The target is ATP phosphoribosyltransferase from a Chloroflexi bacterium: MMRPQDMPLQVANGNFDLAITGKDWLLEHLYRFPSSPVKELLDLGFGKVKIVVAISQDIPVNNIAELRALVQSGKLTPIRVASEYINVADKYLRDSHINPYKLIPTWGASEAFLPEDADLLIDNTQTGRTLAEHRLKIIEVLFQSTACLIGNKNSIDLPSKREKIELLVQKFQSHISPLP

The starting design is a 75-residue minibinder: MRRIIIYDGDDPIEVGKSEDGDGNPVFDASLLTDEELDEYAKDVLEVARNRVERYRKVNDRELLFRGLSAVIRFR

The predicted pose of the binder on its target:
């Protein structure tokens, strides 16, 4: 089974020299494997989504500082965080000084965990419609993601492959144009 | 003729024409002319863009996670 979330590891293991995935899945991979040889070669500019932090509309928190204060006061403790992006979520919560927390790994439909099984959601969204349907609100946008071409540094540095890879990247780049 | 495979979720989607002498799908830039490589890159990007746009229109919730992947191997 080959999904965008699987591509960084497949490229890292040398099964493929190049792949197309999302910047979000590359970042998730690199947070788990900081020494990975995988890198972004080209931003392809389509498939744009936002990686967001969301909470129930019923909780009077509108930013990360208010969330931190709520957790530090002993409410929502430990805060239960549902995400498919476990390593992005772990880094974000640590960097934001939100503790204690419990990560709840998910595999799609993460918003359905709130409010009964989780307190906070870290997920991608395109329009925010699914979040609104679940009575969730965005309190922070972590980053934006587009489709990207990724490659293995070890493959790129091989003399037998370097020219071939560089030429293919040039061809991809020459066909990239802004979408309306 | 070489075949290039893009995966859309669990289903492989054949893009372009490339295979080795045993009929296995292979991508090897040294075996393609500049024109063939240019067409390959264009075809891959077009398929990728169309898949993302199709998923946006048909299933907003689930297909954002199953967007696009394509794999490329050099021998």
């Amino acid at each position: 089974m080959m999904r965008p979330q699987d591509m960084p590891l497949q490229v890292a293991n040398g099964n493929f020299d190049l792949a197309i995935t999302g910047k979000d899945w590359l970042l998730e991979h690199l947070y788990r494997f900081p020494s990975s040889p995988v890198k972004e070669l080209l931003d392809l500019g389509f498939g744009k989504v936002k990686i967001v932090v969301a909470i129930s509309q019923d909780i009077p928190v509108n930013n990360i500082a208010e969330l931190r204060a709520l957790v530090q006061s002993g409410k929502l403790t430990p805060i239960r965080v549902a995400s498919e992006y476990i390593n992005v979520a772990d880094k974000y919560l640590r960097d934001s000084h939100i503790n204690p927390y419990k990560l709840i790994p998910t595999w799609g439909a993460s918003e359905a965990f709130l409010p009964e099984d989780a307190d906070l959601l870290i997920d991608n969204t395109q329009t925010g419609r699914t979040l609104a349907e679940h009575r969730l609100k965005i309190i922070e946008v972590l980053f934006q993601s587009t489709a990207c071409l990724i490659g293995n540094k070890n493959s790129i540095d091989l003399p037998s492959k370097r020219e071939k890879i560089e030429l293919l990247v040039q061809k991809f780049q020459s066909h990239i144009s802004p979408l309306p | 003729m070489r075949r290039i495979i893009i995966y859309d979720g669990d289903d492989p989607i054949e893009v372009g024409k490339s295979e080795d002498g045993d009929g296995n799908p292979v991508f090897d830039a040294s075996l393609l002319t500049d024109e063939e490589l240019d067409e390959y890159a264009k075809d891959v990007l077009e398929v990728a863009r169309n898949r993302v746009e199709r998923y946006r229109k048909v299933n907003d919730r689930e297909l954002l996670f199953r967007g696009l992947s394509a794999v490329i191997r050099f021998r």

At the site, the binder's third strand pairs with target Asp17, Leu18 and Ile20. Its helix lies against target Phe46 and the helix carrying Leu167, Leu168, Lys171, Phe172 and His175.

Every structure and binding outcome here is predicted, and none is measured. Substitutions are always in the binder, and the partners they touch belong to the target. Each design is built on and compared with the reference, the best design so far.

## Design 1

Asp38 salt-bridges to Lys171 and hydrogen-bonds to His175, Tyr40 touches Leu168, and Lys42 touches His175. Are p.Asp38His, p.Tyr40Glu and p.Lys42Gln worth making?

Probably not; binding is predicted to fall. No reliable pose emerges, perhaps because both a charge pair and an aromatic contact are removed.

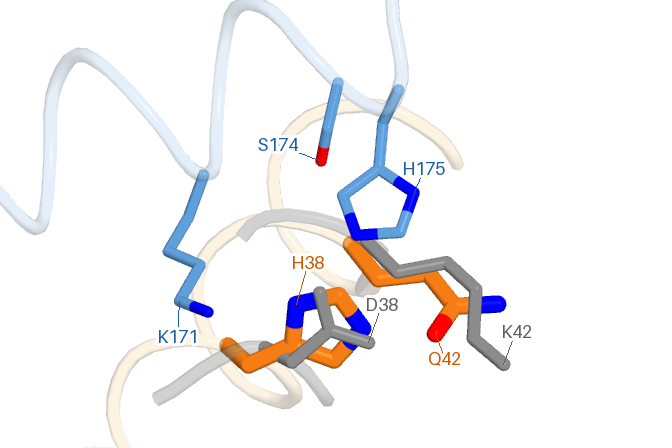
Here p.Asp38His and p.Lys42Gln appear near Lys171 and His175, with old side chains gray, new ones orange and target residues blue. In every panel, a dashed line is a polar contact in that particular model; the text follows the consensus of the predictions, so the two can differ.

## Design 2

Ala29 grazes Lys164, Leu63 has no steady partner, and Ser69 touches Pro4 and Met7. Would p.Ala29Ile, p.Leu63Gly and p.Ser69Phe compromise the binder's hold?

Unlikely; the predicted hold tightens, and this becomes the reference. Ile29 reaches Leu168, Phe69 adds Met2 and Arg3, and Gly63 stays free. Broader hydrophobic contact may outweigh the loss of binder Asp38's salt bridge.

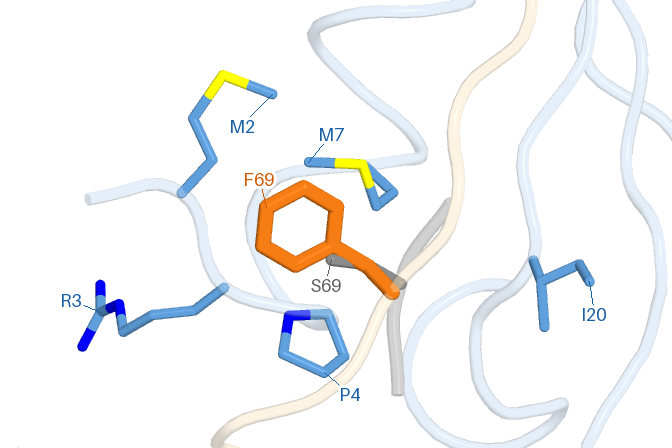
The p.Ser69Phe site with target Met2, Arg3, Pro4 and Met7.

## Design 3

Asp38 meets Lys171 and His175, Arg56 touches Gln126, Arg61 salt-bridges to Glu111, and Phe69 covers the target's N-terminus. Can p.Asp38Gln, p.Arg56Asn, p.Arg61Ile and p.Phe69Lys be regarded as beneficial?

No, they are predicted to be highly detrimental, leaving the placement uncertain. Losing the Glu111 pairing and putting lysine near target Arg3 could both contribute.

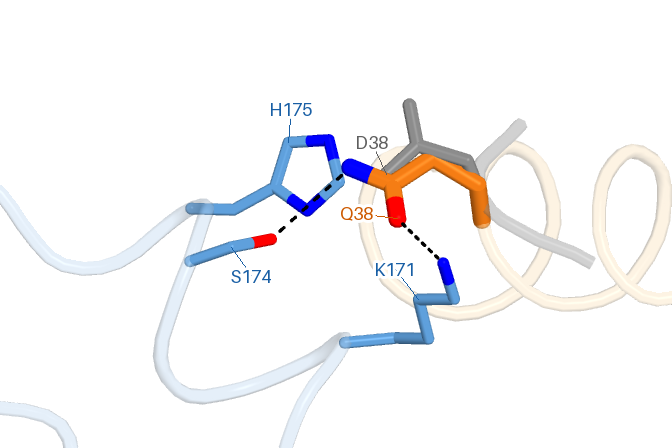
The p.Asp38Gln site with target Lys171 and His175.

## Design 4

Asp38 and Ala41 touch Lys171, Ala41 also meets Phe172, Gly63 is free, and Phe74 lies against Lys161, Lys164 and Ile165. Is a colleague right that p.Asp38Glu, p.Ala41Arg, p.Gly63Leu and p.Phe74Met bind more poorly?

Yes, far more poorly in the prediction, with no dependable pose. Arginine may crowd alanine's small space and repel Lys171.

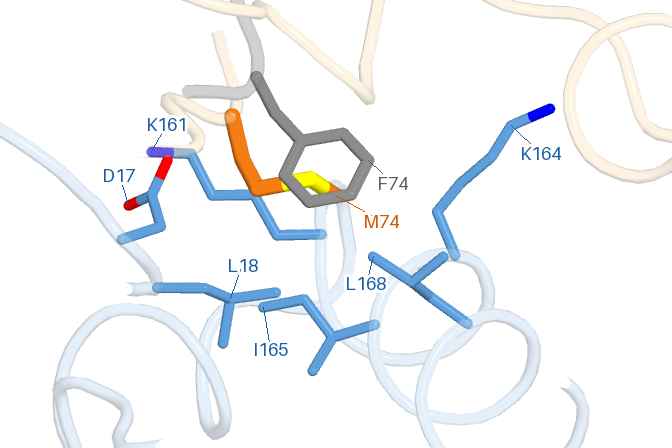
The p.Phe74Met site with target Asp17, Lys161, Lys164 and Ile165.

## Design 5

Arg49 rests on Phe46, Asp60 hydrogen-bonds to Thr127, and Glu62 brushes Ala109. Are p.Arg49Asp, p.Asp60Pro and p.Glu62Gln worth pursuing?

No, computed binding is worse. Asp49 keeps Phe46, but Pro60 and Gln62 lack steady partners. Proline may constrain the loop unfavorably.

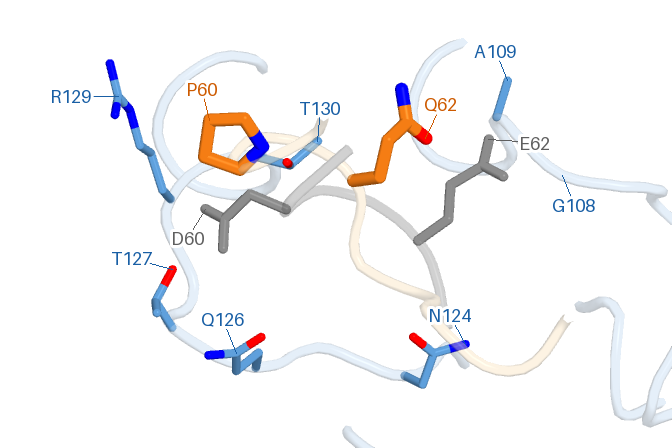
The p.Asp60Pro and p.Glu62Gln sites with target Ala109, Thr127 and Arg129.

## Design 6

The terminal Arg75 has no steady partner. Does p.Arg75Phe weaken or strengthen binding?

Neither; predicted binding is steady, and the reference stays. Phe75 only skims Ser160 and Lys161, probably burying too little to matter.

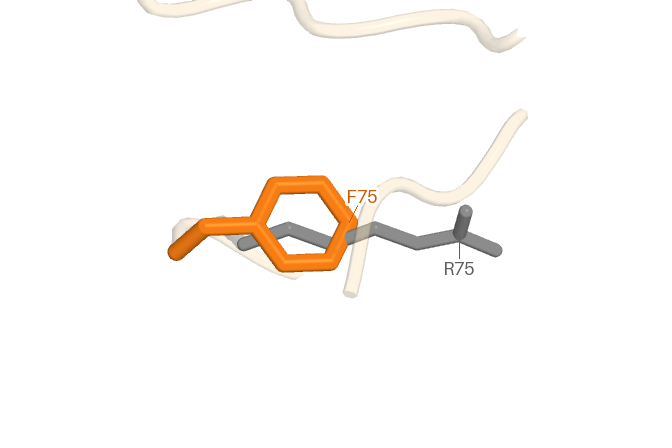
The p.Arg75Phe site, with no target residue close enough to draw.

## Design 7

Asp38 bonds to His175, Val52 touches Phe46, Leu68 grazes Pro4, and Ile72 contacts Leu18, Leu168 and Phe172. Is it worth trying p.Asp38Ile, p.Val52Ile, p.Leu68Arg and p.Ile72Met?

Probably not; a steep fall in binding is predicted, without a trustworthy pose. Isoleucine lacks aspartate's hydrogen-bonding side chain, and flexible methionine may brace the strand less well.

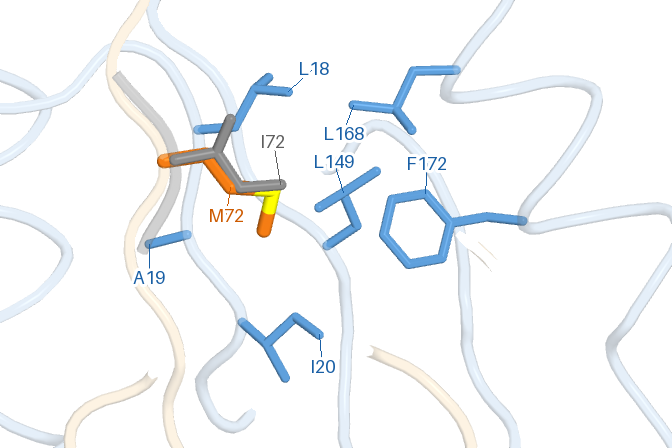
The p.Ile72Met site with target Leu18, Leu168 and Phe172.

## Design 8

Val71, in the pairing strand, touches Met7 and Phe16. Would p.Val71Pro loosen the hold?

Unlikely; the modelled hold stays about the same, and the reference stands. Pro71 keeps only Phe16, and binder Ala70 loses its backbone bond to Ile20. The contacts do not explain this tolerance.

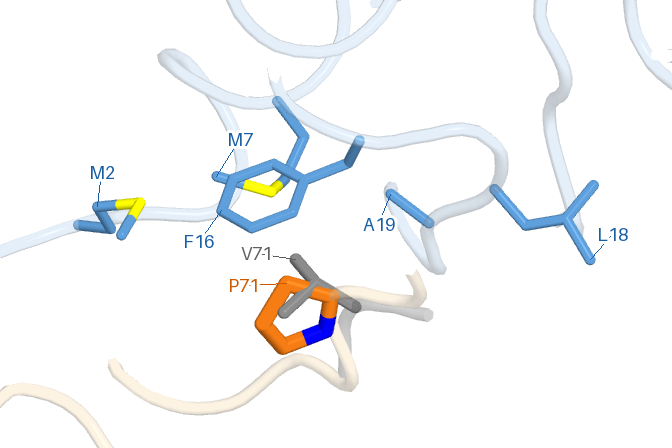
The p.Val71Pro site with target Met7 and Phe16.

## Design 9

Val44 touches Phe172, Arg49 touches Phe46, Asp60 bonds to Thr127, and Arg66 grazes Pro4. Can p.Val44Thr, p.Arg49Ala, p.Asp60Asn and p.Arg66Asn be counted as beneficial?

No, they are predicted to be inconsequential and are not kept. Thr44 and Ala49 retain their partners, while both asparagines make glancing contacts. New hydrogen bonds from binder Glu62 to Thr125 and Gln126 may offset the lost Thr127 bond.

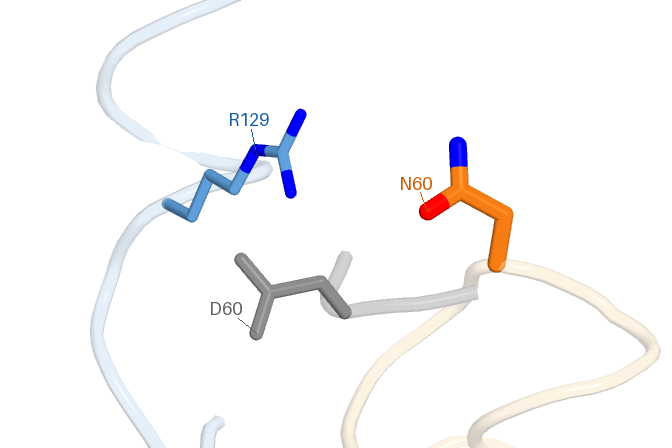
The p.Asp60Asn site with target Arg129, the old binder laid onto the new pose.

## Design 10

Leu64 touches Gly47 and Val49, Phe65 touches Pro4, Gly22 and Ala147, and Leu68 grazes Pro4. Is it true that p.Leu64Tyr, p.Phe65Met and p.Leu68Phe bind more poorly?

No, predicted binding is comparable, and the reference remains. Tyr64 and Met65 largely disengage, while Phe68 finds Ile20, possibly compensating.

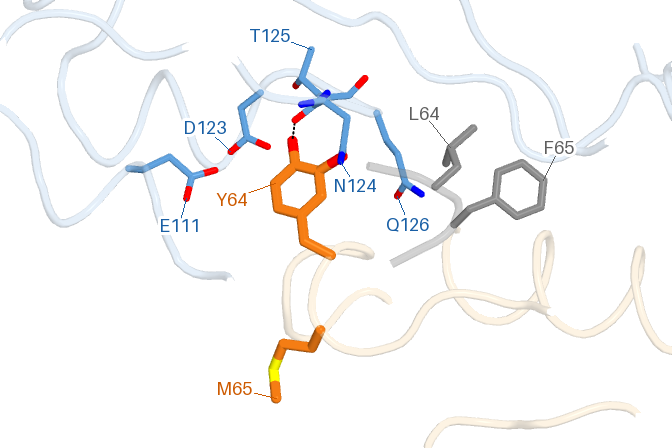
The p.Leu64Tyr and p.Phe65Met sites with target Asn124 and Gln126, the old binder laid onto the new pose.

## Design 11

Leu37 touches Leu167 and Lys171, Lys42 touches His175, Phe65 lies against Gly22, and Ala70 pairs with Ile20. Do p.Leu37Glu, p.Lys42Ser, p.Phe65Ile and p.Ala70Phe deserve pursuit?

No, modelled binding is worse, and the pose is unresolved. Glutamate may suit Leu167 poorly, and a ring at position 70 could obstruct strand pairing.

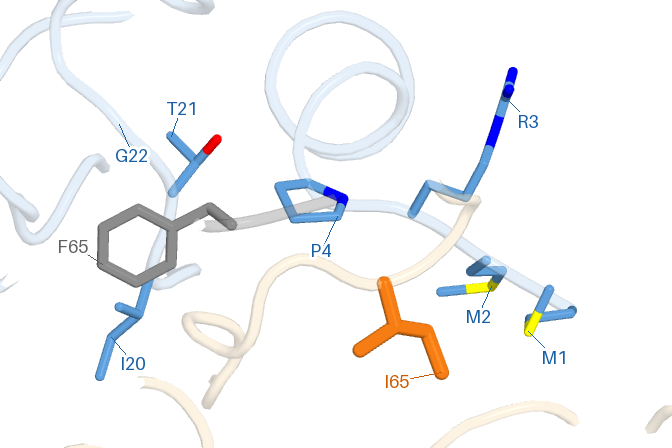
The p.Phe65Ile site with target Pro4 and Gly22, the variant laid onto the earlier pose.

## Design 12

Gly16 and Leu32 lack steady partners, Asp34 salt-bridges to Lys171, and Ala48 touches Phe46. Do p.Gly16Leu, p.Leu32Ile, p.Asp34Glu and p.Ala48Leu weaken or strengthen binding?

They strengthen predicted binding, making this the reference. Ile32 gains a backbone bond to Lys164, Glu34 keeps the salt bridge while adding Leu167, and Leu48 spans Ile20 and Phe46. Leu16 stays free. Longer side chains plausibly fill gaps, though none can be credited alone.

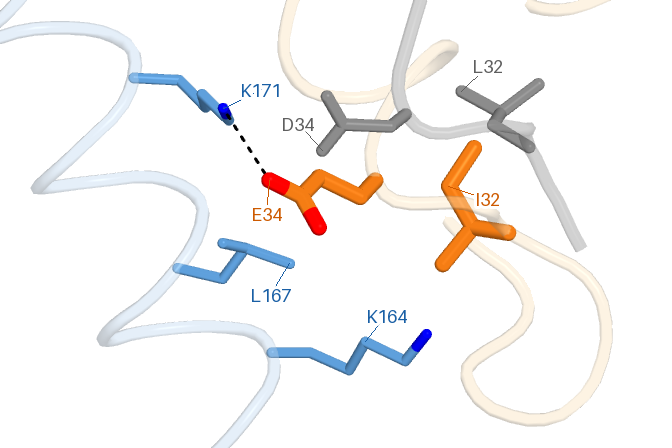
The p.Leu32Ile and p.Asp34Glu sites with target Lys164, Leu167 and Lys171.

## Design 13

Glu34 lies against Leu167 and salt-bridges to Lys171. Is p.Glu34Trp worth it?

Probably not; binding is expected to drop. Trp34 touches only Lys171, and binder Ile32 and Phe74 lose backbone bonds to Lys164 and Lys161. Bulk apparently cannot replace the charge pair.

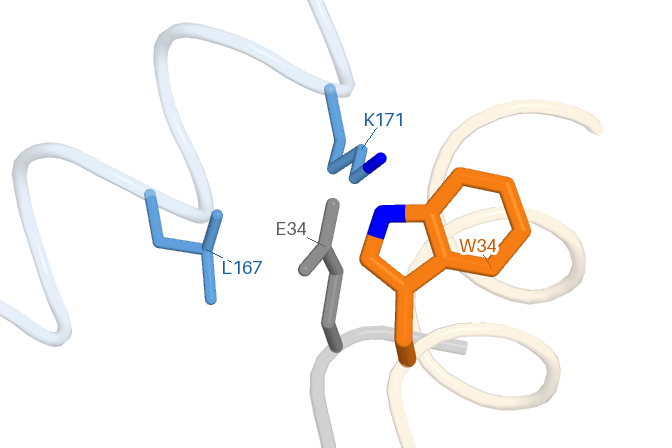
The p.Glu34Trp site with target Leu167 and Lys171.

## Design 14

Gly9 brushes Met2, Leu37 meets Leu167 and Leu168, Ala41 meets Lys171 and Phe172, and Glu62 touches Val49. Would p.Gly9Ala, p.Leu37Phe, p.Ala41Leu and p.Glu62Asp compromise the hold?

Yes, severely in the prediction, and no convincing pose remains. Enlarging positions 37 and 41 may push the two helices apart.

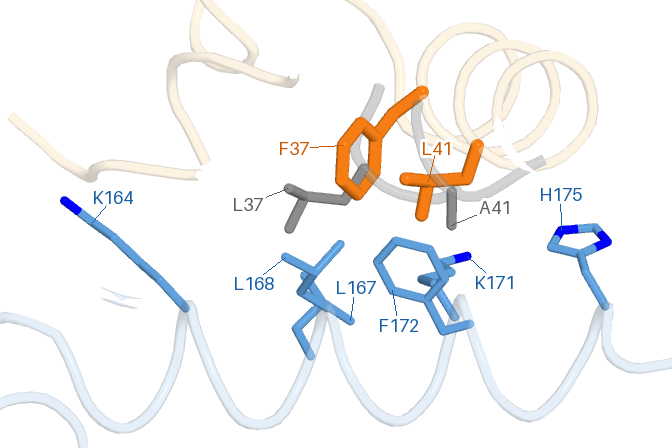
The p.Leu37Phe and p.Ala41Leu sites with target Leu167, Leu168, Lys171 and Phe172.

## Design 15

Asp38 touches Lys171 and hydrogen-bonds to His175. Can p.Asp38Tyr be regarded as beneficial?

No, it is predicted to be detrimental. Tyr38 bonds to the Lys164 backbone and touches Leu167, Leu168 and Lys171, but abandons His175. Binder Ile32 and Glu34 also lose contacts, suggesting that the ring displaces its neighbors.

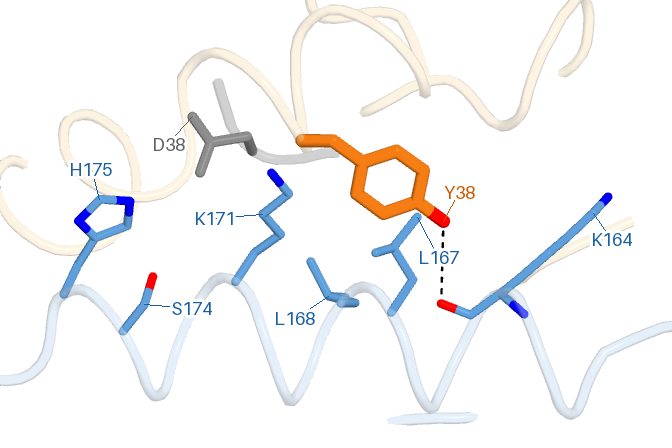
The p.Asp38Tyr site with target Lys164, Leu167, Lys171 and His175.

## Design 16

Asp10 touches Met1, Glu62 touches Val49, Leu68 grazes Pro4, and Ile72 pairs with Asp17 and Leu18. Would a colleague be right to expect poorer binding from p.Asp10Tyr, p.Glu62Asn, p.Leu68Val and p.Ile72Lys?

Yes, the prediction agrees. Asn62 finds Asn124 and Val68 finds Met7, but Tyr10 disengages and Lys72 loses the strand pairing. A charge probably fits poorly among Leu18, Leu168 and Phe172.

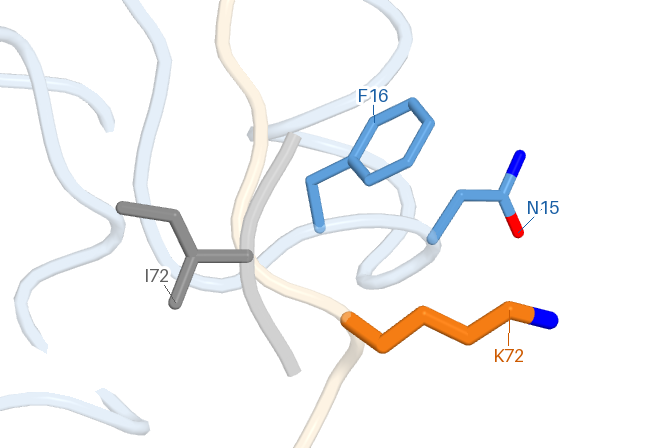
The p.Ile72Lys site with target Asn15 and Phe16, the old binder laid onto the new pose.

## Design 17

Arg2, in the binder's first strand, has no steady partner. Is p.Arg2Leu worth pursuing?

Yes, predicted binding is far better, and this becomes the reference. Leu2 makes no steady contact either. Binder Tyr7 regains Met2, while Asp60 and Ile72 let go of Arg129 and Leu168. These shifts hardly explain the gain; leucine might stabilize the binder's own fold.

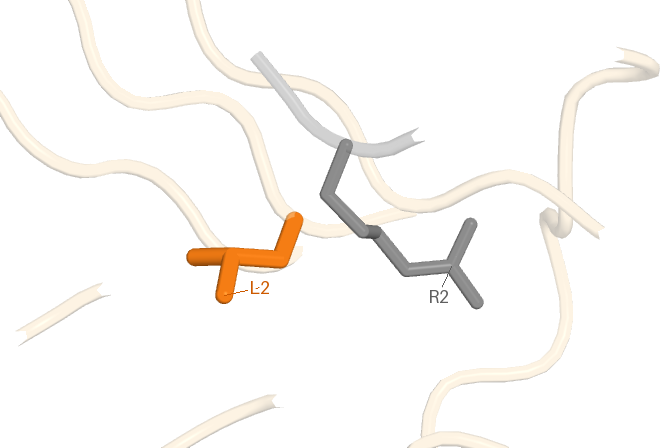
The p.Arg2Leu site, the old binder laid onto the new pose, with no target residue close enough to draw.

## Design 18

Leu37 touches Leu167 and Leu168, Asp38 bonds to His175, Arg61 salt-bridges to Glu111, and Ile72 contacts Leu18 and Phe172. Do p.Leu37Arg, p.Asp38Leu, p.Arg61Gln and p.Ile72Val weaken or strengthen binding?

They greatly weaken computed binding. Arg37 disengages, Leu38 takes over its partners, Gln61 trades Glu111 for Thr130, and Val72 stays paired but swaps Phe172 for Leu168. The binder's helix seems to slip out of register.

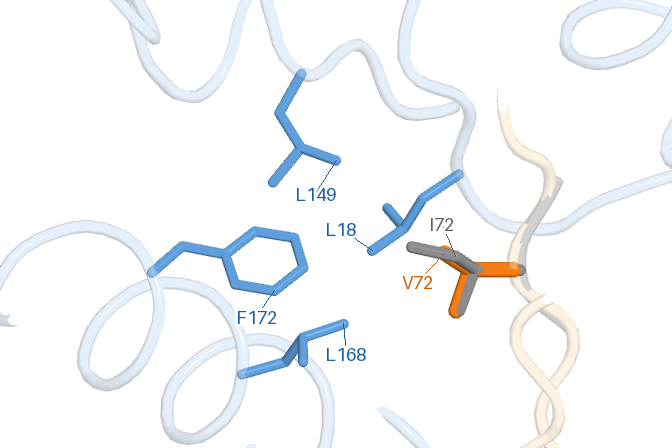
The p.Ile72Val site with target Leu18, Leu168 and Phe172.

## What the target asks of a binder

Design 17 is the best overall, carrying forward the substitutions of designs 2 and 12. Its predicted interface is confident, and its predicted binding far exceeds the start: MLRIIIYDGDDPIEVLKSEDGDGNPVFDISLITEEELDEYAKDVLEVLRNRVERYRKVNDREGLFRGLFAVIRFR

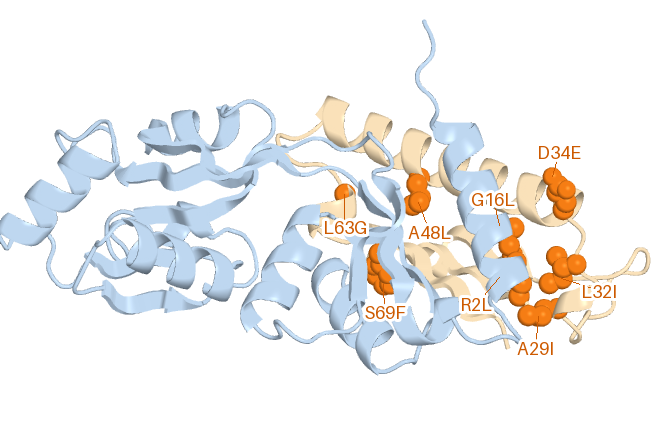
The final complex, target pale blue and binder pale orange, with side chains that differ from the start as orange spheres.

The predictions favor a binder strand that pairs with target Asp17, Leu18 and Ile20, with small Ala70, hydrophobic Ile72, and aromatic Phe69 and Phe74 on either side. On the binder's helix they favor Leu37, a small Ala41, and aliphatic residues at 45, 48 and 52, covering the patch from target Leu167 to Phe172 and Phe46. Acidic Glu34 and Asp38 suit target Lys171 and His175. Away from the interface, leucine is favored over arginine at binder position 2.

Binder positions 71 and 75 and the loop at 64 and 65 look tolerant. The predictions argue against large aromatics at 34 or 38. Less certainly, since these changes come only in groups, they also argue against bulk at 41 or 70 and charge at 37, 69 or 72.